# Fitting a Nanobody to an SH3b Surface

The surface our nanobody covers is a patch of strands and loops on an SH3b domain-containing protein from Streptosporangiaceae. The strands offer aromatic rings, a valine and an arginine, while the loops supply mostly small or polar residues. Everything we say about structure and binding here comes from computational prediction, and none of it is measured.

Here is the target: MRLSSKTVGALALGGALAASLLSAPAASAAALPGCPAPRTANVDDGTGVMRGSFNLKTAPYAACGNVAKLHRGQVLYFHCWTRNRYGKHWVFARVKGTGTYGWMSLDNLTSIKNSRLTFCPGEDHRRG

And here is the starting nanobody: EVQLVESGGGVVQPGGSLRLSCAASGFLLGYSAMSWVRQAPGKGPEWVSYIIDVMGIIRYADSVKGRFTISRDNSKNTLYLQMNSLRPEDTALYYCAKPKTVDPGSTFDLSSQGTLVTVSS

Predicted complex (target, then binder):
Amino acid sequence: MRLSSKTVGALALGGALAASLLSAPAASAAALPGCPAPRTANVDDGTGVMRGSFNLKTAPYAACGNVAKLHRGQVLYFHCWTRNRYGKHWVFARVKGTGTYGWMSLDNLTSIKNSRLTFCPGEDHRRG
Amino acid sequence: EVQLVESGGGVVQPGGSLRLSCAASGFLLGYSAMSWVRQAPGKGPEWVSYIIDVMGIIRYADSVKGRFTISRDNSKNTLYLQMNSLRPEDTALYYCAKPKTVDPGSTFDLSSQGTLVTVSS
């Protein structure tokens, strides 16, 4: 999915033009209520590469908030993994060359190295 | 537009307190490493503190430990520096920054313009 920039002033496809006119004026990527995520820790030494353009997420679900748009070829340093309630594997990671952290789906990654799919420790992520 | 806008500087007597604010827009500060940096007249930049909120990590320079507290309010996307027991040597331009790496000596993707803190009688 390459549609990541709503700050360029358009929602995906104009079929919902009335809905897009009712959208919040700042292209806010605020996390949806009930977007659970486990407590995180740096316990997986793996790396992976973005296979295309996808959003780094605030929680391990596609419907949750956006942290940053990532592009093909960007490298992620893995920290820990989870399986979301749909059985999909997601990784909490730092984007190489930045101090930016967030969740990415395994489906959006390629060239994975040195990962043992080490799981995150738990539920204390919300303590912030 | 990605921005950092700081405020809260001013003149204060030794032993006094100030709270600096740094409002971020265009990114979620809780999912990014964030730093406070200061630069005294005629000197190079000195990092003061950083936070990686989503990882629960906070660090301070030895010169400010116990006196300064970094925090954030994610609902306002704002970073804070509470400065207590201020000394004349804390006089500097203070700015917030989004570093490129998690190392204290990192260059920055983005920094605010800075707010002057003057500690003098």

We number each chain sequentially, without an antibody scheme. In the binder's first recognition loop, CDR1, Leu28 and Tyr31 meet target Val67. In CDR2, Ile52, Val54 and Met55 gather around target Tyr101. CDR3 hydrogen-bonds to the target loop that runs from Thr98 to Thr100. Each step makes one substitution in the best design so far, which we call the reference.

## 1. Thr101Gly

We begin in CDR3, removing the side chain of Thr101, which only grazes target Thr98. Taken on its own, Thr101Gly is predicted to favor binding, and it enters the reference.

The glycine lightly touches target Thr98 and Gly99, and binder Lys100 gains a hydrogen bond between its backbone and that of Gly99. Glycine's flexibility may let the two loops settle together.

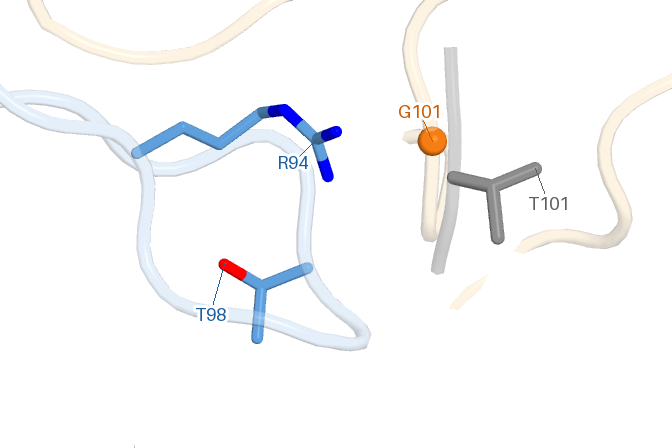
Thr101Gly is shown with the old side chain in gray, the new residue in orange, and target Arg94 and Thr98 in blue. Here and below, any dashes link polar atoms that lie close in one sampled model; a bond that most other predictions lack is treated as absent in the text.

## 2. Val102Pro

Next door, proline replaces Val102, which rests against target Arg94 and Tyr101. Think of Val102Pro as a large upgrade to predicted binding, and one we carry forward.

Proline retains only the Arg94 contact, and the backbone bond we just gained disappears, so contacts do not explain the result. Perhaps the ring holds CDR3 in a shape suited to this surface.

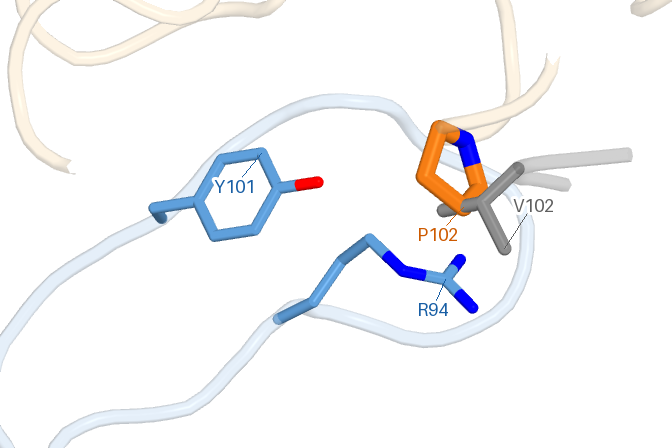
Val102Pro appears beside target Arg94 and Tyr101.

## 3. Met55Val

Now we put valine in place of CDR2's Met55, which reaches target Ala41, His79, Phe92 and Tyr101. The variant's computed binding is weaker than that of the reference, so methionine stays.

Valine touches only Phe92 and Tyr101, the binder shifts, and the backbone of its Val54 loses a hydrogen bond to target Thr40. A short, branched side chain probably cannot span this patch.

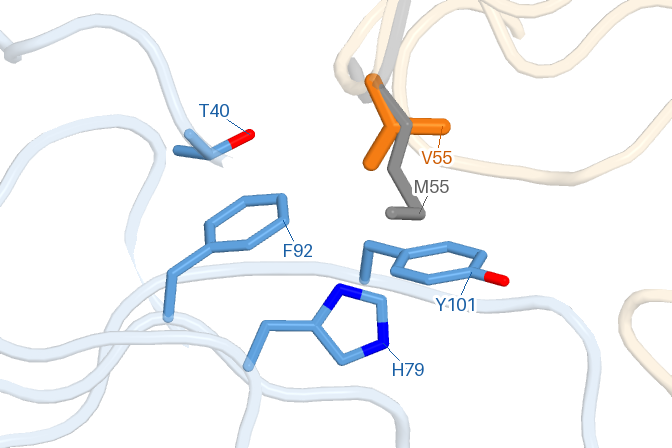
Met55Val is shown with target Thr40, His79, Phe92 and Tyr101, the old binder laid onto the new pose.

## 4. Tyr31Asn

In CDR1, Tyr31 lies against target Thr58 and Val67, hydrogen-bonds to the Thr58 backbone, and pairs its own backbone with that of target Tyr101. We try the smaller, polar asparagine. Against the target, the Tyr31Asn form is predicted to perform far worse than the reference.

The binder cannot be placed reliably, leaving no new contacts to read. Asparagine presumably lacks the ring's reach and packing surface.

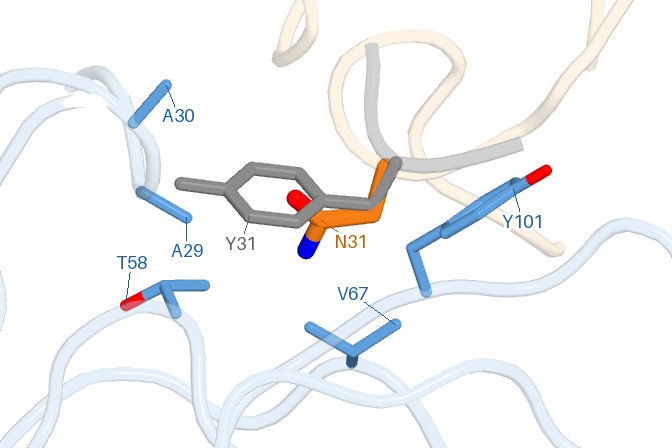
Tyr31Asn is laid onto the earlier pose, near target Thr58, Val67 and Tyr101.

## 5. Tyr31His

Histidine offers a different ring where Tyr31 meets target Thr58 and Val67. In the prediction, Tyr31His greatly weakens binding.

Histidine keeps both packing contacts and the backbone pairing with target Tyr101, but the hydrogen bond to Thr58 is gone and the binder moves. This suggests that tyrosine's length and hydroxyl matter along with its aromatic character.

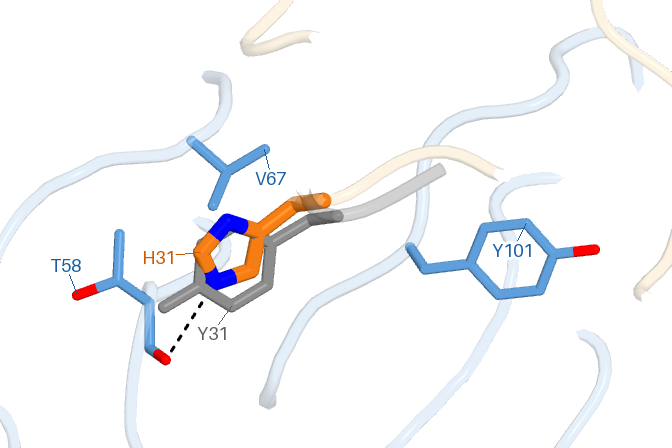
Tyr31His is shown with target Thr58, Val67 and Tyr101, the old binder laid onto the new pose.

## 6. Val54Leu

Back in CDR2, Val54 sits against target Phe92 and Tyr101, its backbone bonded to target Thr40. Leucine adds one carbon. The Val54Leu change is expected to hurt binding badly, and we keep valine.

Leucine holds on to Thr40 and Phe92 but loses Tyr101. Elsewhere, binder Ser32 gains a hydrogen bond to the target's Gly99 backbone, and binder Met55 reaches target Asn42. Valine's fit against both rings seems to be worth more than these additions.

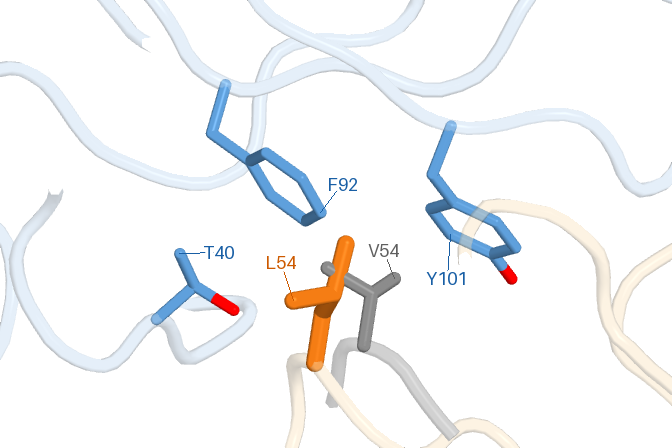
Val54Leu appears with target Thr40, Phe92 and Tyr101.

## 7. Ser32Pro

Here proline replaces CDR1's Ser32, which just brushes target Gly99 and Thr100. By itself, Ser32Pro appears to disfavor modelled binding strongly.

No dependable arrangement of the complex emerges. Both neighbors in the binder, Tyr31 and Ala33, normally make backbone hydrogen bonds to the target, and proline may distort or crowd that close approach.

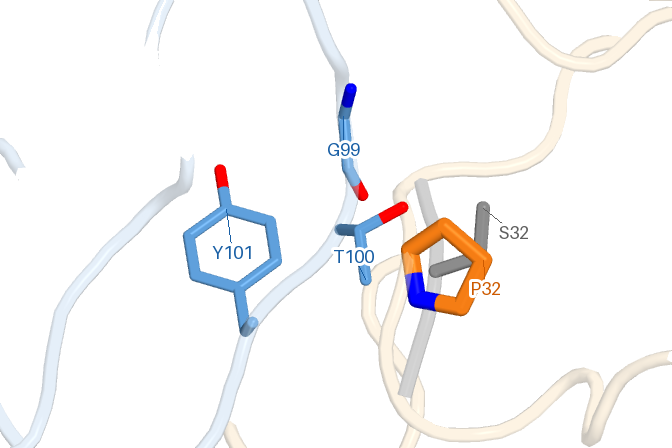
Ser32Pro is overlaid on the earlier pose, beside target Gly99, Thr100 and Tyr101.

## 8. Tyr31Arg

We return to Tyr31, exchanging the ring that lies on target Thr58 and Val67 for a long, positively charged side chain. Consider Tyr31Arg a severe downgrade to predicted binding.

Where the binder sits is now uncertain. Arginine has reach and can donate hydrogen bonds, but its flexible, charged chain is probably a poor stand-in for a ring beside a valine.

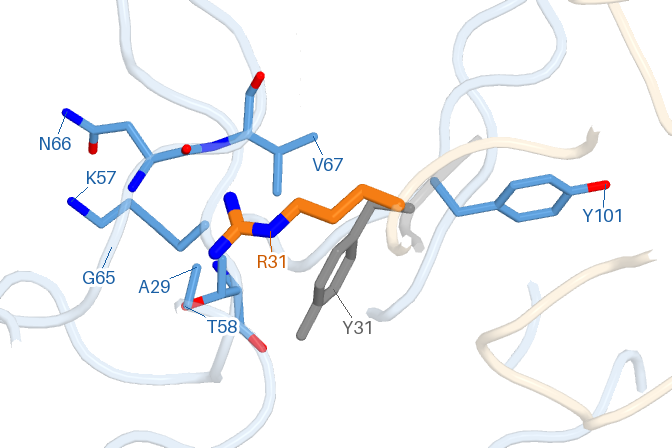
Tyr31Arg is laid onto the earlier pose, among target residues including Lys57, Thr58, Asn66, Val67 and Tyr101.

## 9. Ser32Asp

Aspartate brings a negative charge to the spot where Ser32 skims target Gly99 and Thr100. When we assess the Ser32Asp variant, its computed binding is far weaker than that of the reference.

Again we have no trustworthy placement. A carboxylate may be hard to accommodate so near the target backbone. Together with the proline result, this suggests a tight spot suited to small, neutral serine.

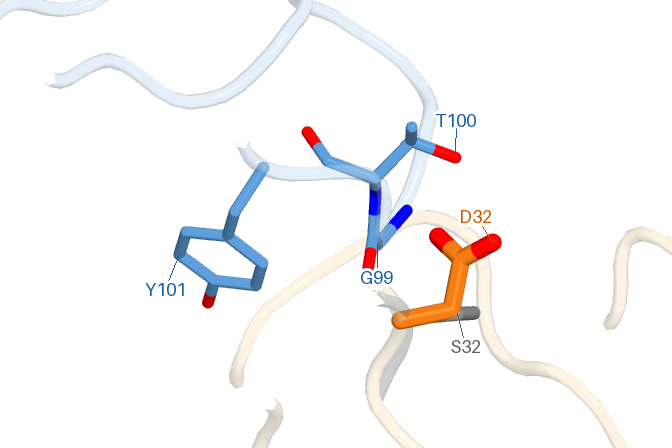
Ser32Asp is overlaid on the earlier pose, with target Gly99, Thr100 and Tyr101.

## 10. Tyr31Gly

Glycine removes the whole side chain that Tyr31 presents to target Thr58 and Val67. The Tyr31Gly form is modelled as performing far worse against the target than the reference.

The prediction settles on no clear binding mode. Glycine could in principle still pair with the backbone of target Tyr101, so that capacity alone seems insufficient.

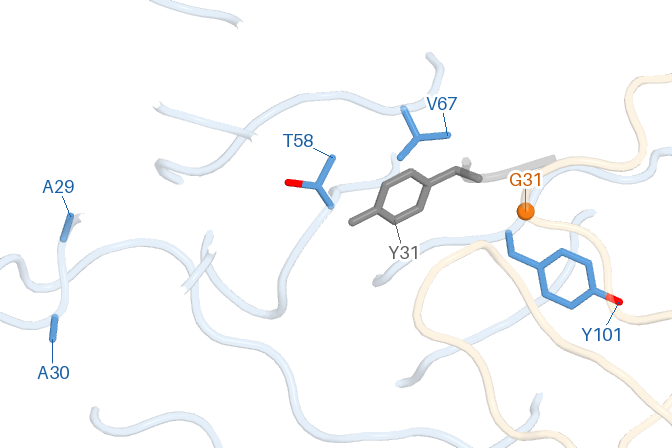
Tyr31Gly appears with target Ala29, Ala30, Thr58, Val67 and Tyr101.

## 11. Tyr31Ile

Isoleucine puts a branched hydrocarbon where Tyr31 contacts target Thr58 and Val67. Tyr31Ile in the binder sharply weakens predicted binding.

This complex is also too uncertain to inspect. Hydrophobic bulk is apparently no replacement for a flat ring tipped with a hydroxyl, and tyrosine remains in the reference.

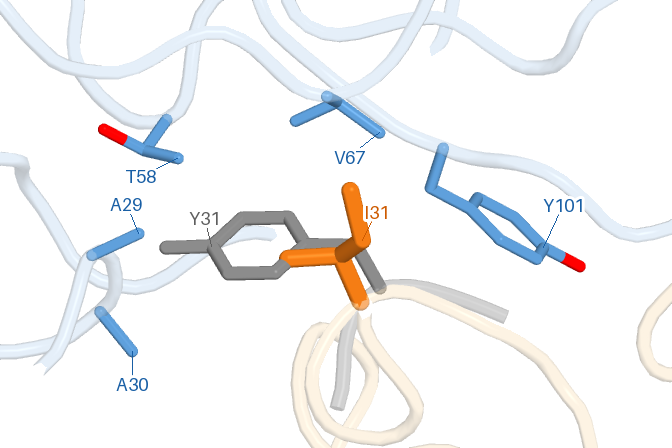
Tyr31Ile is laid onto the earlier pose, near target Thr58, Val67 and Tyr101.

## 12. Met55Glu

In CDR2, negatively charged glutamate replaces the methionine that spans target Ala41, His79, Phe92 and Tyr101. The Met55Glu change hurts computed binding.

Glutamate hydrogen-bonds to His79 and leans on both it and Phe92, but gives up Ala41 and Tyr101. The new bond probably cannot repay the lost packing and the cost of drawing a charge out of water.

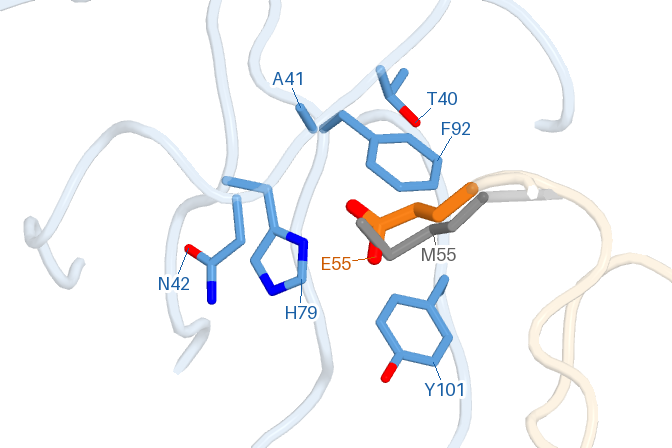
Met55Glu is shown among target Thr40, Ala41, Asn42, His79, Phe92 and Tyr101.

## 13. Met55Gln

Glutamine, polar but uncharged, now takes Met55's place against the same target residues. Taken alone, Met55Gln is predicted to disfavor binding heavily, so methionine stays.

Glutamine hydrogen-bonds to target Thr40 and His79 and still lies against Phe92 and Tyr101, while packing with Ala41 and His79 is lost. The patch seems to prefer a long nonpolar side chain to extra hydrogen bonds. The contacts do not tell us why the penalty exceeds glutamate's.

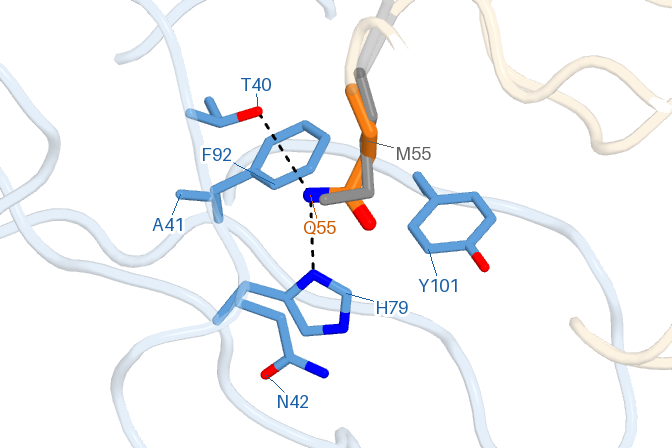
Met55Gln is shown among target Thr40, Ala41, Asn42, His79, Phe92 and Tyr101.

## 14. Pro99Met

In CDR3, we substitute methionine for Pro99, whose backbone hydrogen-bonds to that of target Gly99. Think of Pro99Met as an upgrade to expected binding, giving us a new reference.

The backbone bond persists and the methionine adds no contact of its own, so the cause is unclear. Releasing proline's constraint may let this part of the loop sit more comfortably.

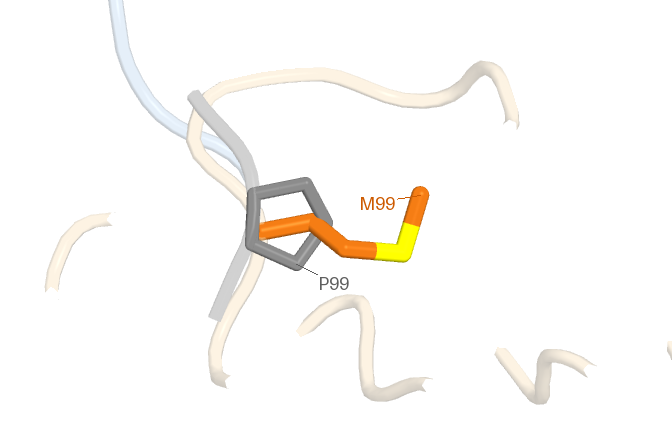
Pro99Met is shown with no target residue close enough to be drawn.

## 15. Leu28Tyr

Over in CDR1, the larger tyrosine replaces Leu28, which nestles against target Val67. For the Leu28Tyr variant, predicted binding is far weaker than that of the reference, and leucine stays.

We get no reliable picture of the complex. Leucine and valine make a compact hydrophobic pair, and a rigid ring with a polar tip may not fit the same space.

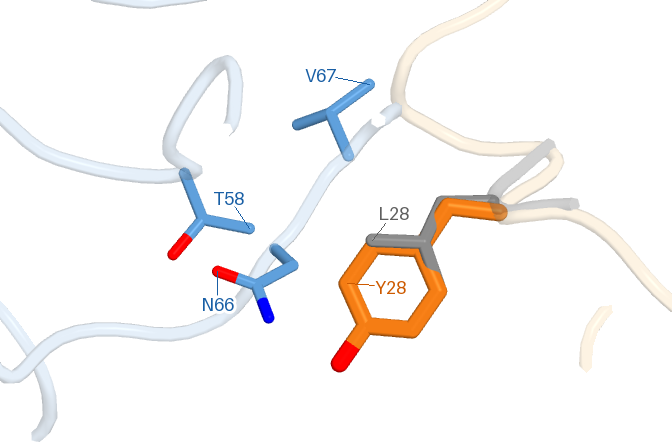
Leu28Tyr is overlaid on the earlier pose, beside target Thr58, Asn66 and Val67.

## 16. Pro102Val

With binder Met99 in place, we put valine back for Pro102, which touches target Arg94. Against the target, the Pro102Val form is computed to perform worse than the reference, so we retain proline.

Valine contacts Arg94 and regains target Tyr101. As in step 2, proline's restraint on the loop plausibly counts for more than that extra contact.

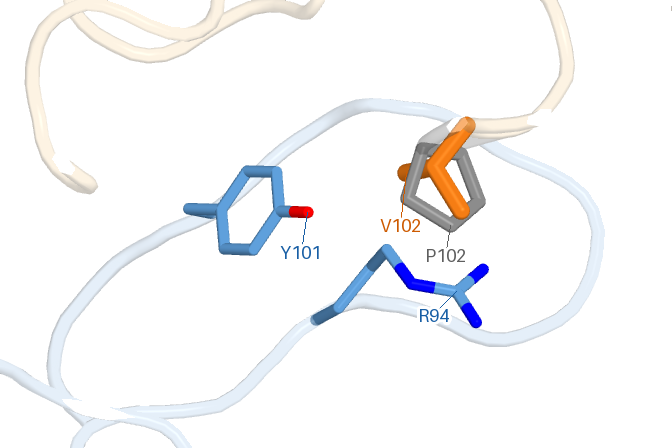
Pro102Val appears beside target Arg94 and Tyr101.

## What this target wants

The best design overall carries Pro99Met/Thr101Gly/Val102Pro. Its predicted binding is far better than that of the start, and its interface is modelled with confidence.

Here is its sequence: EVQLVESGGGVVQPGGSLRLSCAASGFLLGYSAMSWVRQAPGKGPEWVSYIIDVMGIIRYADSVKGRFTISRDNSKNTLYLQMNSLRPEDTALYYCAKMKGPDPGSTFDLSSQGTLVTVSS

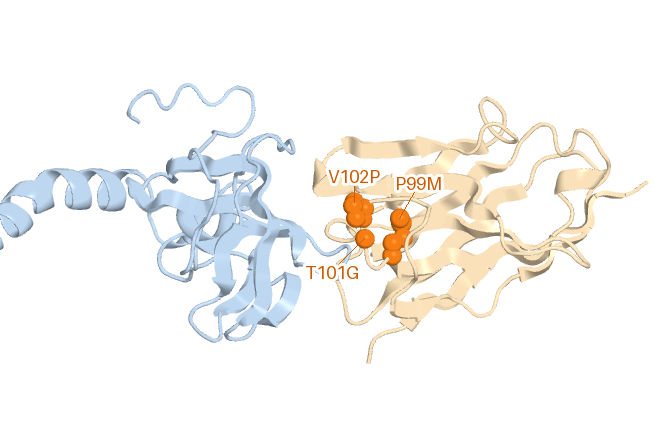
The whole final complex shows the target in pale blue and the binder in pale orange, with side chains that differ from the start as orange spheres.

In CDR1, the predictions favor Leu28 against target Val67, a small, neutral Ser32, and Tyr31, which both covers target Thr58 and Val67 and hydrogen-bonds to the Thr58 backbone. In CDR2, they favor nonpolar side chains of the right size around target Phe92 and Tyr101: compact Val54 and long, flexible Met55, alongside Ile52, which we have not varied.

In CDR3, they favor Met99, Gly101 and Pro102, probably for the shape these give the loop. Backbone hydrogen bonds tie binder Tyr31, Ala33, Met99 and Lys100 to the target's Thr98-to-Tyr101 stretch, and binder Lys98 adds a bond to target Thr100.

The predictions argue against replacing binder Tyr31, enlarging Leu28 or Val54, putting proline or aspartate at position 32, or making position 55 short or polar. On this surface, an added contact or hydrogen bond is no guarantee of better predicted binding.